# Mutating a minibinder against ureidoglycolate hydrolase

The target is ureidoglycolate hydrolase.

Target sequence: MLLSGWRPLFSGTGDSGGEISGEFLYKWTGEYCTALNKAVDGDYVTGRLPGNVSPNNRSHVLVREANYHPDGDQVFFPTKKEPFVALLALPGDDIKLEDFVAFYFDGSFGFQIHADIWHQPLYPVSDEAVFLGKQGAVHACVVVDTAKEFGKYLLVPLTPPEK

Starting binder: DAYFENLVKENYKEPILLVMDEDGELQPTDILPIPFRAEILTDQEIRDKFGIPQDVPLNAGGAFN

Structure prediction before any mutation:
């Protein structure tokens, strides 16, 4: 019997150690998509354009890495109403590349994932997009490197393919 | 649909879709994103698809992070 999956909004977004909330900037800088959390130090590369593709002709992002963490839920909400792509997969240690699904969001709504959902930072369709992010403190994070594990990459369209 | 089938097959863990109300608070919504598949490609398949020369590193220096 399938159980109703309804959860209270924000349940599991933090543990007793606190909740992290802040503004995230996702942007394209040349060939690289980067994520910057203004509330903490650092940015990091989340994906790149395939080689010979100019920054002005962005159609896909090449993705090598995804992660999950058990430390509660995570909220992604687009505060500037810019479209974006999210890459997600159901929980499980025995992940396969075919388990990942891309989701195109038009920028009018966001989402909350439960703990253990495989994900990456978001991929803006425009040059940049700003998000409200909320999550619990991350004490453990599991990362897959698709090239090392499977000898393959995910090539993700930035707009839905034609049907 | 593959989106819902993937979310149900290991136990229910459906994402909650969110809108912001007039008070600035996040609320659940029934709006759904458009699901689609990524291509799963080897290094050589990517090079062939985008015309990347063999002497250009695809991932020179390691991972994207």
């Amino acid at each position: 019997m399938l159980l109703s999956g309804w959860r209270p909004l924000f349940s599991g977004t933090g543990d007793s150690g606190g909740e992290i909330s802040g503004e995230f900037l996702y942007k394209w800088t040349g060939e690289y998509c980067t994520a910057l959390n203004k509330a903490v130090d650092g940015d990091y590369v989340t994906g790149r354009l395939p080689g010979n593709v100019s920054p002005n002709n962005r159609s896909h992002v090449l993705v090598r890495e995804a992660n999950y963490h058990p430390d509660g839920d995570q909220v992604f909400f687009p505060t500037k109403k810019e479209p974006f792509v999210a890459l997600l997969a159901l929980p499980g240690d025995d992940i396969k590349l075919e388990d990942f699904v891309a989701f195109y969001f038009d920028g009018s709504f966001g989402f909350q994932i439960h703990a253990d959902i495989w994900h990456q930072p978001l991929y803006p369709v425009s040059d940049e997009a700003v998000f409200l992010g909320k999550q619990g403190a991350v004490h453990a994070c599991v990362v897959v490197d698709t090239a090392k594990e499977f000898g393959k990459y995910l090539l993700v369209p930035l707009t839905p393919p034609e049907k | 649909d593959a989106y819902f089938e993937n979310l149900v097959k290991e136990n229910y863990k459906e994402p909650i879709l969110l809108v912001m109300d007039e008070d600035g608070e996040l609320q659940p919504t029934d709006i759904l994103p458009i699901p689609f598949r990524a291509e799963i490609l080897t290094d050589q398949e990517i090079r062939d698809k985008f015309g990347i020369p063999q002497d250009v590193p695809l991932n020179a220096g390691g991972a994207f992070n």

Every structure and every effect on binding described here is computed, not measured in an experiment.

## Step 1

Problem: What does Glu14→His + Ile16→Thr + Phe36→Tyr do to the binder? Glu14, in helix 1, hydrogen-bonds to target His114. Ile16, in strand 1, pairs backbones with target Gln112, and Phe36, in strand 3, nestles among target Tyr104, Pro157 and Pro160.

Solution: The variant ranks about level with the start, which remains the parent sequence. His14 adds contact with target Leu90 and Ile117, and Tyr36 hydrogen-bonds to the backbone of target Pro157. Thr16 keeps its pairing but packs against target Trp6 instead of Gln112. New contacts need not bring a net gain.

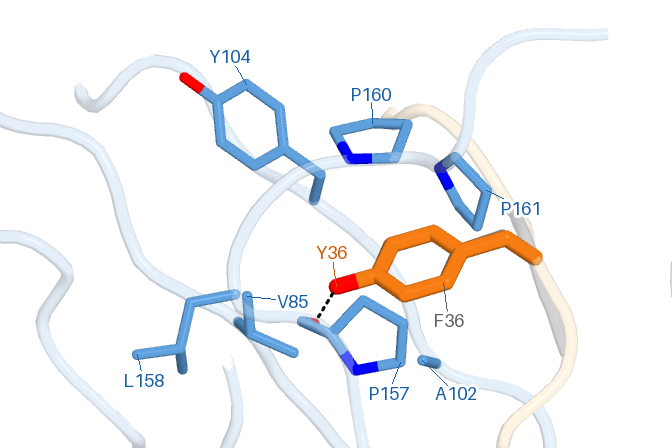
Phe36→Tyr near target Tyr104, Pro157 and Pro160, with the old side chain gray, the new one orange and target residues blue. Dashes in these pictures mark polar contacts in a single prediction; the text goes by what most predictions agree on, which may be fewer bonds.

## Step 2

Problem: Phe36 lies against the target's prolines, Asp43 in helix 2 grazes target Tyr153, and loop residue Leu58 touches target Leu62 and Tyr153. How does Phe36→Trp + Asp43→Val + Leu58→Gln fare?

Solution: It scores far below the parent sequence. The binder shifts, and although Val43 meets target Tyr153, Gln58 disengages and Trp36 loses target Val85, Tyr104 and Pro160. Tryptophan's double ring may be too bulky here.

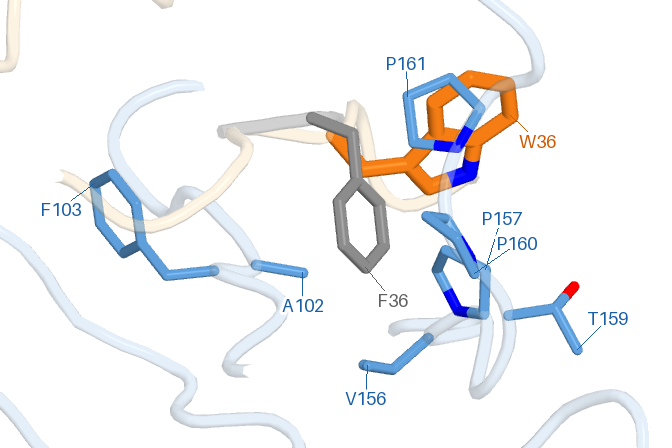
Phe36→Trp beside target Ala102, Pro157 and Pro161.

## Step 3

Problem: What follows from Leu17→Glu + Leu18→Gln + Leu41→Ile? In strand 1, Leu17 touches target Phe105 and Phe109, and Leu18 touches target Phe111. Leu41, in strand 4, pairs with target Tyr153.

Solution: This design ranks worse. Ile41 keeps its pairing, but the binder moves and strand 1 loses its backbone bonds to target Gly110 and Gln112. Polar side chains probably make poor partners for these aromatic rings.

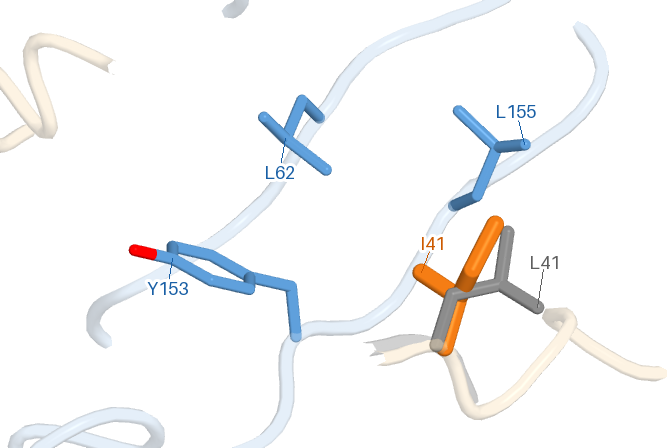
Leu41→Ile with target Leu62, Tyr153 and Leu155.

## Step 4

Problem: Asn11, in helix 1, has no lasting target contact, while Leu17 meets target Phe105 and Phe109, and Phe36 occupies the proline-lined site. What does Asn11→Leu + Leu17→Phe + Phe36→Tyr change?

Solution: The result scores above the parent sequence and replaces it. Leu11 covers a hydrophobic target patch including Leu88, Leu90 and Phe103, Phe17 also reaches target Phe111, and Tyr36 again bonds to target Pro157. Since Tyr36 was part of the neutral step 1, extra nonpolar burial at 11 and 17 is the likelier cause, though neither mutation is isolated.

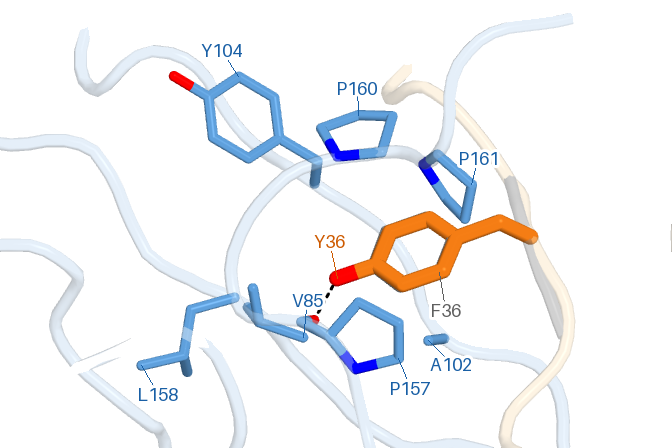
Phe36→Tyr among target Val85, Tyr104 and Pro157.

## Step 5

Problem: How does Tyr36→Met + Leu41→Asp + Phe50→Trp + Ile52→Val compare? Tyr36 bonds to target Pro157, Leu41 and helix 2's Phe50 touch target Leu155, and loop residue Ile52 meets target Gly51.

Solution: The ranking hardly moves, so the parent sequence stays. Met36 loses the hydroxyl's bond but retains most packing, Asp41 keeps only its backbone pairing, and Val52 loosens. Trp50 adds target Val53 and His60, perhaps offsetting those losses.

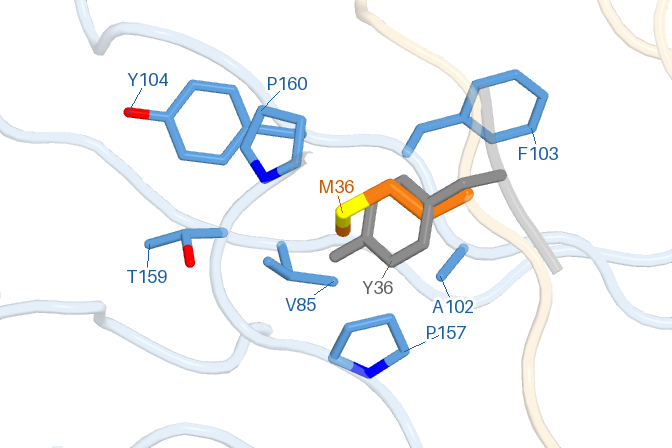
Tyr36→Met against target Val85, Tyr104 and Pro160.

## Step 6

Problem: In strand 4, Ile40 touches target Leu97, Glu98 and Lys152, while Leu41 pairs with target Tyr153, which binder Leu58 also contacts. What comes of Ile40→Val + Leu41→Val + Leu58→Gln?

Solution: It scores about even with the parent sequence and is set aside. The binder shifts and Gln58 lets go, but both valines preserve the strand's contacts, consistent with valine's liking for strands. Leu58 appears dispensable, pointing suspicion in step 2 toward the other mutations.

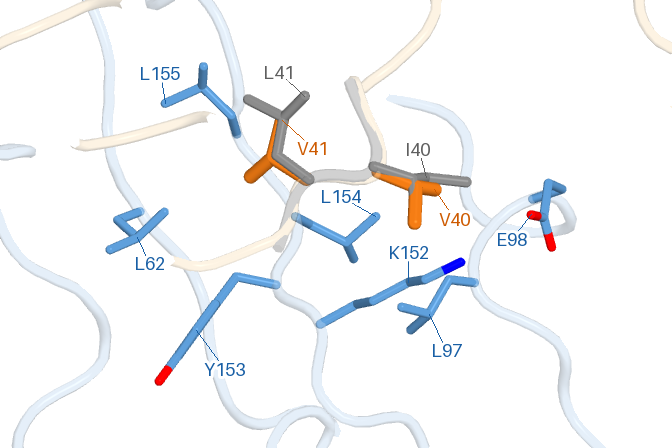
Ile40→Val + Leu41→Val along target Leu97, Tyr153 and Leu155.

## Step 7

Problem: What about Gln27→Glu + Pro33→Ile + Ile40→Leu + Asn59→Asp? Gln27, in strand 2, has no stable target partner, and Ile40 touches target Lys152. In the loops, Pro33 meets target Phe103, Phe105 and Phe109, and Asn59 hydrogen-bonds to target Tyr32.

Solution: The design ranks far worse. Ile33 still touches those rings, but neighboring Ile34 stops packing against target Tyr104. Leu40 trades target Lys152 for Leu154, and Asp59 loses the hydrogen bond. Proline's rigidity may help position strand 3, though the causes cannot be separated.

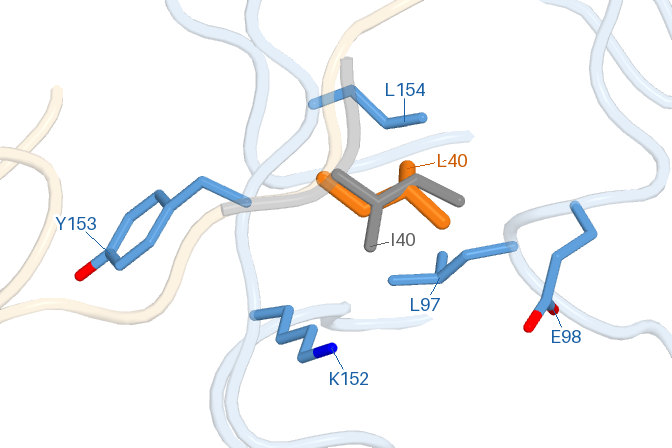
Ile40→Leu near target Leu97, Lys152 and Leu154.

## Step 8

Problem: Among the loop residues, Leu32 brushes target Phe109, Pro33 rests on the target's phenylalanines and Pro53 stays clear. Leu41 pairs with target Tyr153. Where does Leu32→Arg + Pro33→Glu + Leu41→Met + Pro53→Glu land?

Solution: It scores far below the parent sequence. Met41 retains the pairing, and Arg32 and Glu53 find no lasting partner. Glu33 brings negative charge beside the aromatic patch and target Asp106, so repulsion plausibly compounds the loss of proline.

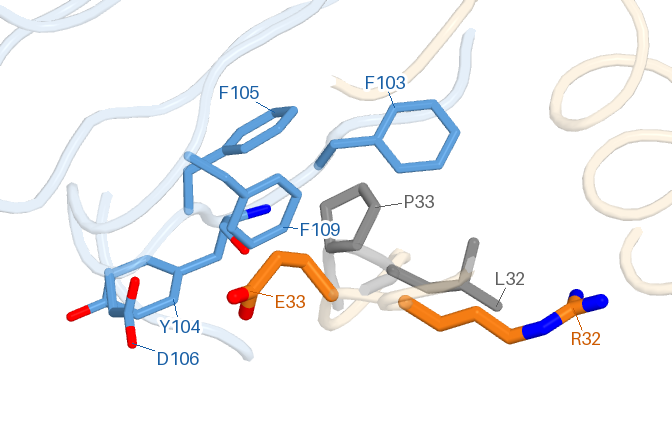
Pro33→Glu + Leu32→Arg by target Phe105, Asp106 and Phe109.

## Step 9

Problem: What is the effect of Ala38→Glu + Glu39→Arg + Ile46→Met? Loop residue Ala38 touches target Leu154 and Val156, Glu39 in strand 4 pairs with target Leu155, and Ile46 in helix 2 contacts target Leu62 and Tyr153.

Solution: The combination ranks worse. Glu38 leaves its hydrophobic site, Arg39 swaps its pairing for bonds to the backbone of target Glu98 and Phe100, and Met46 moves to target Leu155. The cost of burying a charge at 38 may disturb the adjoining strand.

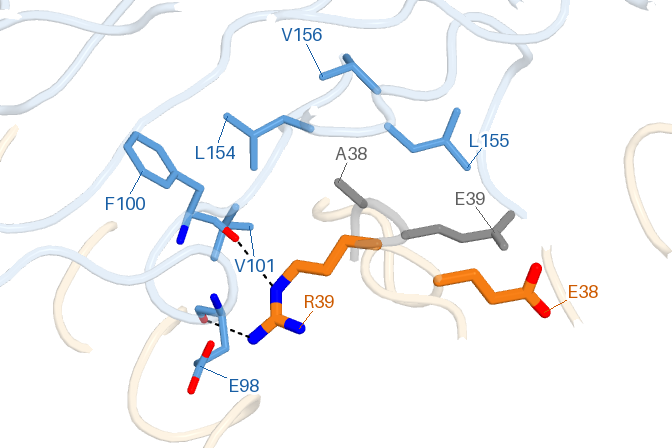
Glu39→Arg + Ala38→Glu with target Glu98, Phe100 and Leu155.

## Step 10

Problem: Phe4, in helix 1, leans on target Val101, Glu39 pairs with target Leu155, and Ile46 covers target Leu62 and Tyr153. How does Phe4→Gln + Glu39→Arg + Ile46→Lys perform?

Solution: This variant scores below the parent sequence. The binder shifts, with Arg39 keeping its pairing while Gln4 and Lys46 lose their packing. The missing hydrophobic contacts seem the likelier problem.

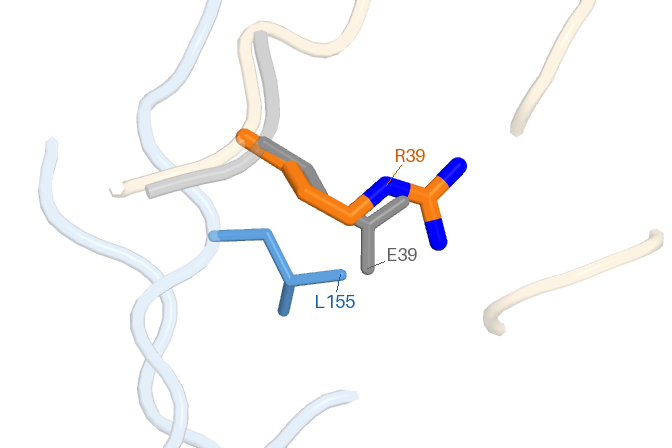
Glu39→Arg next to target Leu155.

## Step 11

Problem: What happens with Leu11→Val + Glu14→His + Pro15→Val + Leu32→Lys? Leu11 and Glu14 both touch target Leu90, Pro15 in strand 1 meets target Phe111 and Ile113, and Leu32 skims target Phe109.

Solution: It ranks better and becomes the parent sequence. His14 lies against target Pro91, His114 and Ile117, and pairs backbones with that histidine. Val11 stays on the hydrophobic patch, Val15 keeps target Phe111, and Lys32 remains peripheral. The helix-to-strand junction may fit better as a whole, since His14 brought no evident gain in step 1.

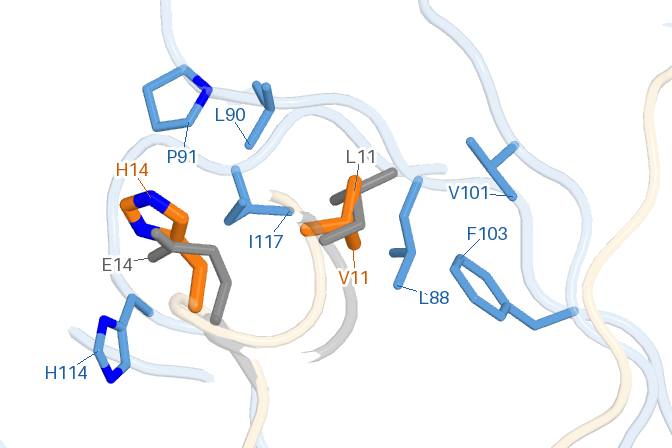
Glu14→His + Leu11→Val around target Leu90, Pro91 and His114.

## Step 12

Problem: Loop residue Ile31 touches target Phe109, Ala38 faces target Leu154 and Val156, and Glu39 pairs with target Leu155. What does Ile31→Ser + Ala38→Ile + Glu39→Arg yield?

Solution: With the ranking essentially unchanged, the parent sequence stands. Ser31 keeps its contact, Arg39 keeps its pairing, and Ile38 extends to target Leu87, Phe100 and Ala102. Position 38 apparently has room, suggesting that charge mattered more than size in step 9.

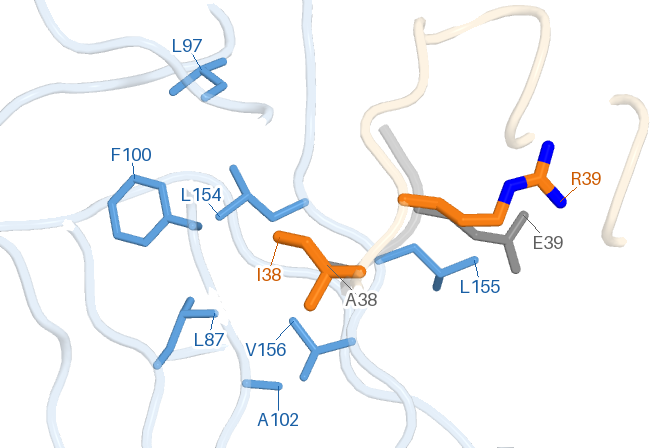
Ala38→Ile + Glu39→Arg amid target Leu87, Phe100 and Leu155.

## Step 13

Problem: How does Leu7→Ala + Ile31→Leu + Asn65→Lys rank? Leu7, in helix 1, contacts target Leu90, Asp99 and Val101. Ile31 meets target Phe109, and terminal Asn65 makes only glancing contacts.

Solution: It roughly ties with the parent sequence and is not kept. Ala7 retains only target Asp99, Leu31 holds the same partner, and Lys65 stays loose. A new contact between binder Tyr3 and target Glu98 may compensate.

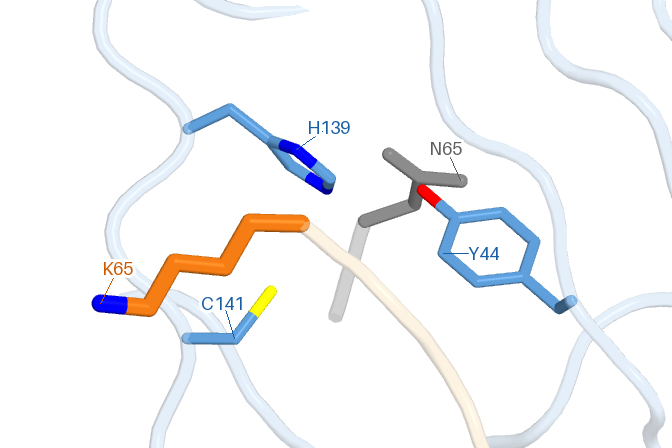
Asn65→Lys near target Tyr44, His139 and Cys141, with the old binder overlaid on the new pose.

## Step 14

Problem: Ile16 pairs with target Gln112, Leu18 touches target Phe77 and Phe111, and Leu58 meets target Tyr153. What results from Ile16→Glu + Leu18→Tyr + Leu58→Asp?

Solution: The two designs score about alike, leaving the parent sequence in place. Glu16 hydrogen-bonds to target His114, Tyr18 turns to target Trp6 and Arg7, and Asp58 loosens. Unlike in step 3, strand 1 keeps its backbone pairing, which probably explains the tolerance.

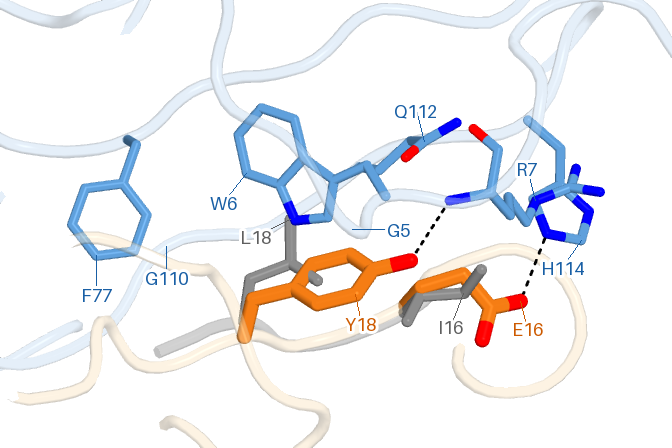
Leu18→Tyr + Ile16→Glu alongside target Trp6, Arg7 and His114.

## Step 15

Problem: What does Leu26→Phe + Ala63→Pro + Phe64→Pro bring? Leu26, in strand 2, rests on target Phe77. In the tail, Ala63 grazes target Glu65, and Phe64 grazes target Tyr44.

Solution: It ranks about the same and is not carried forward. Phe26 adds target Val75, Pro64 meets target Val45, and Pro63 sits free. The contacts do not explain why these additions earn nothing.

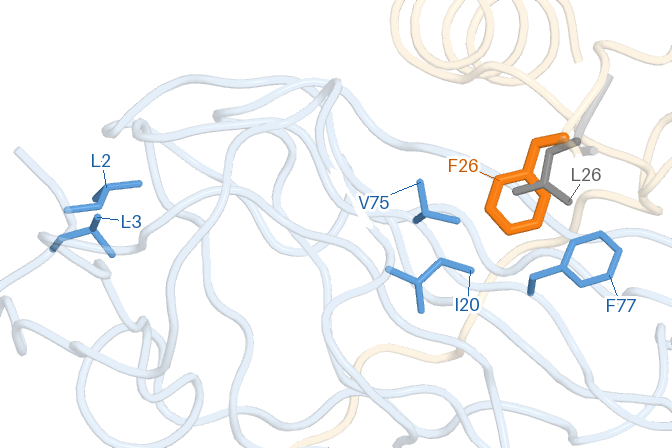
Leu26→Phe beside target Val75 and Phe77.

## Step 16

Problem: Leu7 touches target Leu90, Pro35 in strand 3 meets target Phe103, loop residue Arg37 brushes target Pro157, and Phe50 spans target Pro50, Val53 and Leu155. How does Leu7→Phe + Pro35→Leu + Arg37→Pro + Phe50→Leu do?

Solution: It scores below the parent sequence. Phe7 and Leu35 both contact target Val101 and Phe103, while binder Tyr12 loses target Phe103. Tyr36, now beside Pro37, loses target Tyr104, and Leu50 misses target Val53. Crowding, an altered backbone or the smaller residue at 50 could each contribute.

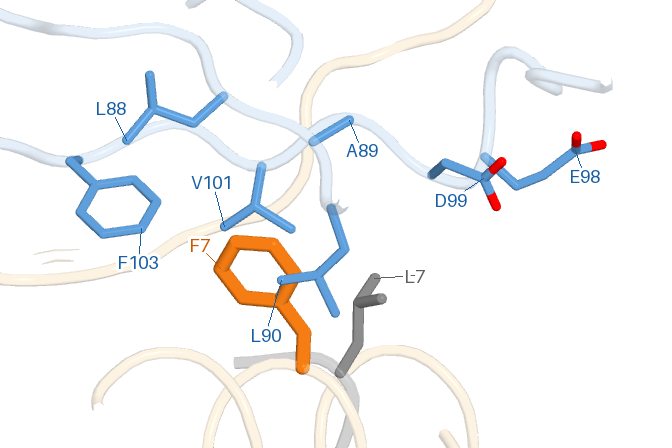
Leu7→Phe over target Leu90, Val101 and Phe103.

## Step 17

Problem: What follows Tyr36→Val + Phe50→Val + Asn59→Gln? Tyr36 fills the proline-lined site, Phe50 reaches target Val53 and Leu155, and Asn59 skims target Tyr32 and Arg48.

Solution: The variant ranks worse. Val36 loses target Phe103, Tyr104 and Pro160 along with the hydroxyl's bond, Val50 loses target Val53 and Leu155, and Gln59 makes only faint contacts. Valine is probably too short for one or both sites.

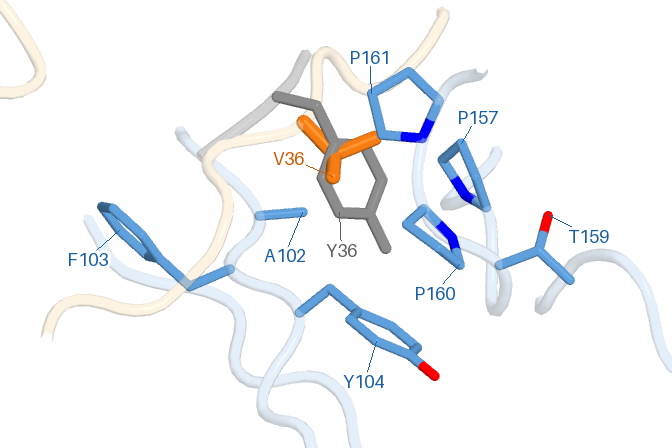
Tyr36→Val among target Tyr104, Pro157 and Pro160.

## Step 18

Problem: Arg37 and Ala63 touch the target only lightly, Glu39 pairs with target Leu155, and Ile40 contacts target Leu97, Glu98 and Lys152. Where does Arg37→His + Glu39→Asp + Ile40→Thr + Ala63→Pro fall?

Solution: It scores about level with the parent sequence, which is retained. His37 and Pro63 remain marginal, Asp39 preserves the backbone bond, and Thr40 keeps only target Leu97. Strand 4 seems to rely more on its backbone than on particular side chains.

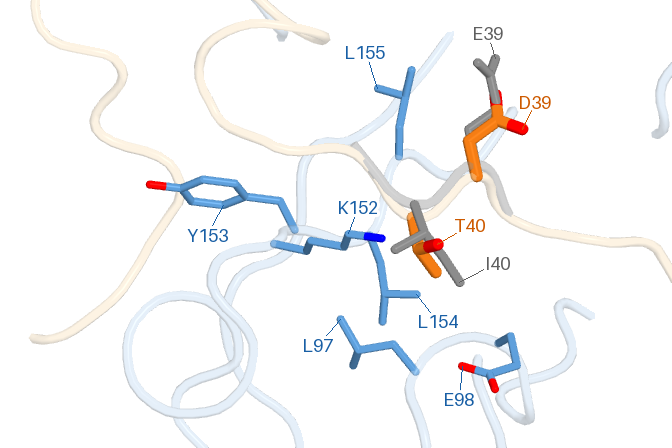
Ile40→Thr + Glu39→Asp with target Leu97, Lys152 and Leu155.

## What this target wants from a binder

The best design comes from step 11 and ranks far better than the start. It carries Asn11→Val + Glu14→His + Pro15→Val + Leu17→Phe + Leu32→Lys + Phe36→Tyr.

Final binder: DAYFENLVKEVYKHVIFLVMDEDGELQPTDIKPIPYRAEILTDQEIRDKFGIPQDVPLNAGGAFN

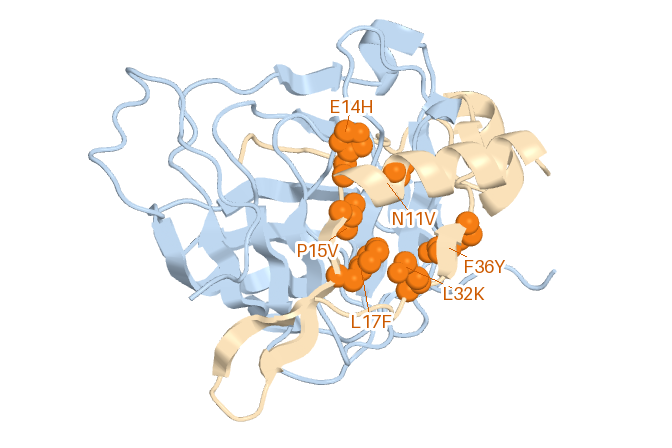
The final complex, with the target pale blue, the binder pale orange and side chains that differ from the start as orange spheres.

The predictions favor backbone pairing flanked by hydrophobic packing. Binder residues 16 and 18 pair with target Gln112 and Gly110, 34 and 36 with target Tyr104 and Ala102, and 39 and 41 with target Leu155 and Tyr153. Because mutations always come in groups, individual side-chain preferences are inferences.

The favored binder has a nonpolar residue at 11 for target Leu88, Leu90 and Phe103, histidine and valine at 14 and 15, and phenylalanine at 17 for the target's aromatic cluster. It keeps Pro33 and Ile46. Tyrosine, phenylalanine or methionine suits position 36, alanine or isoleucine suits 38, and a large aromatic suits 50. Positions 16, 31, 39, 41, 58 and the tail appear more forgiving.

The same predictions argue against replacing Pro33, making 17 and 18 polar together, placing charge at 38 or 46, shrinking Phe50, or putting tryptophan or valine at 36.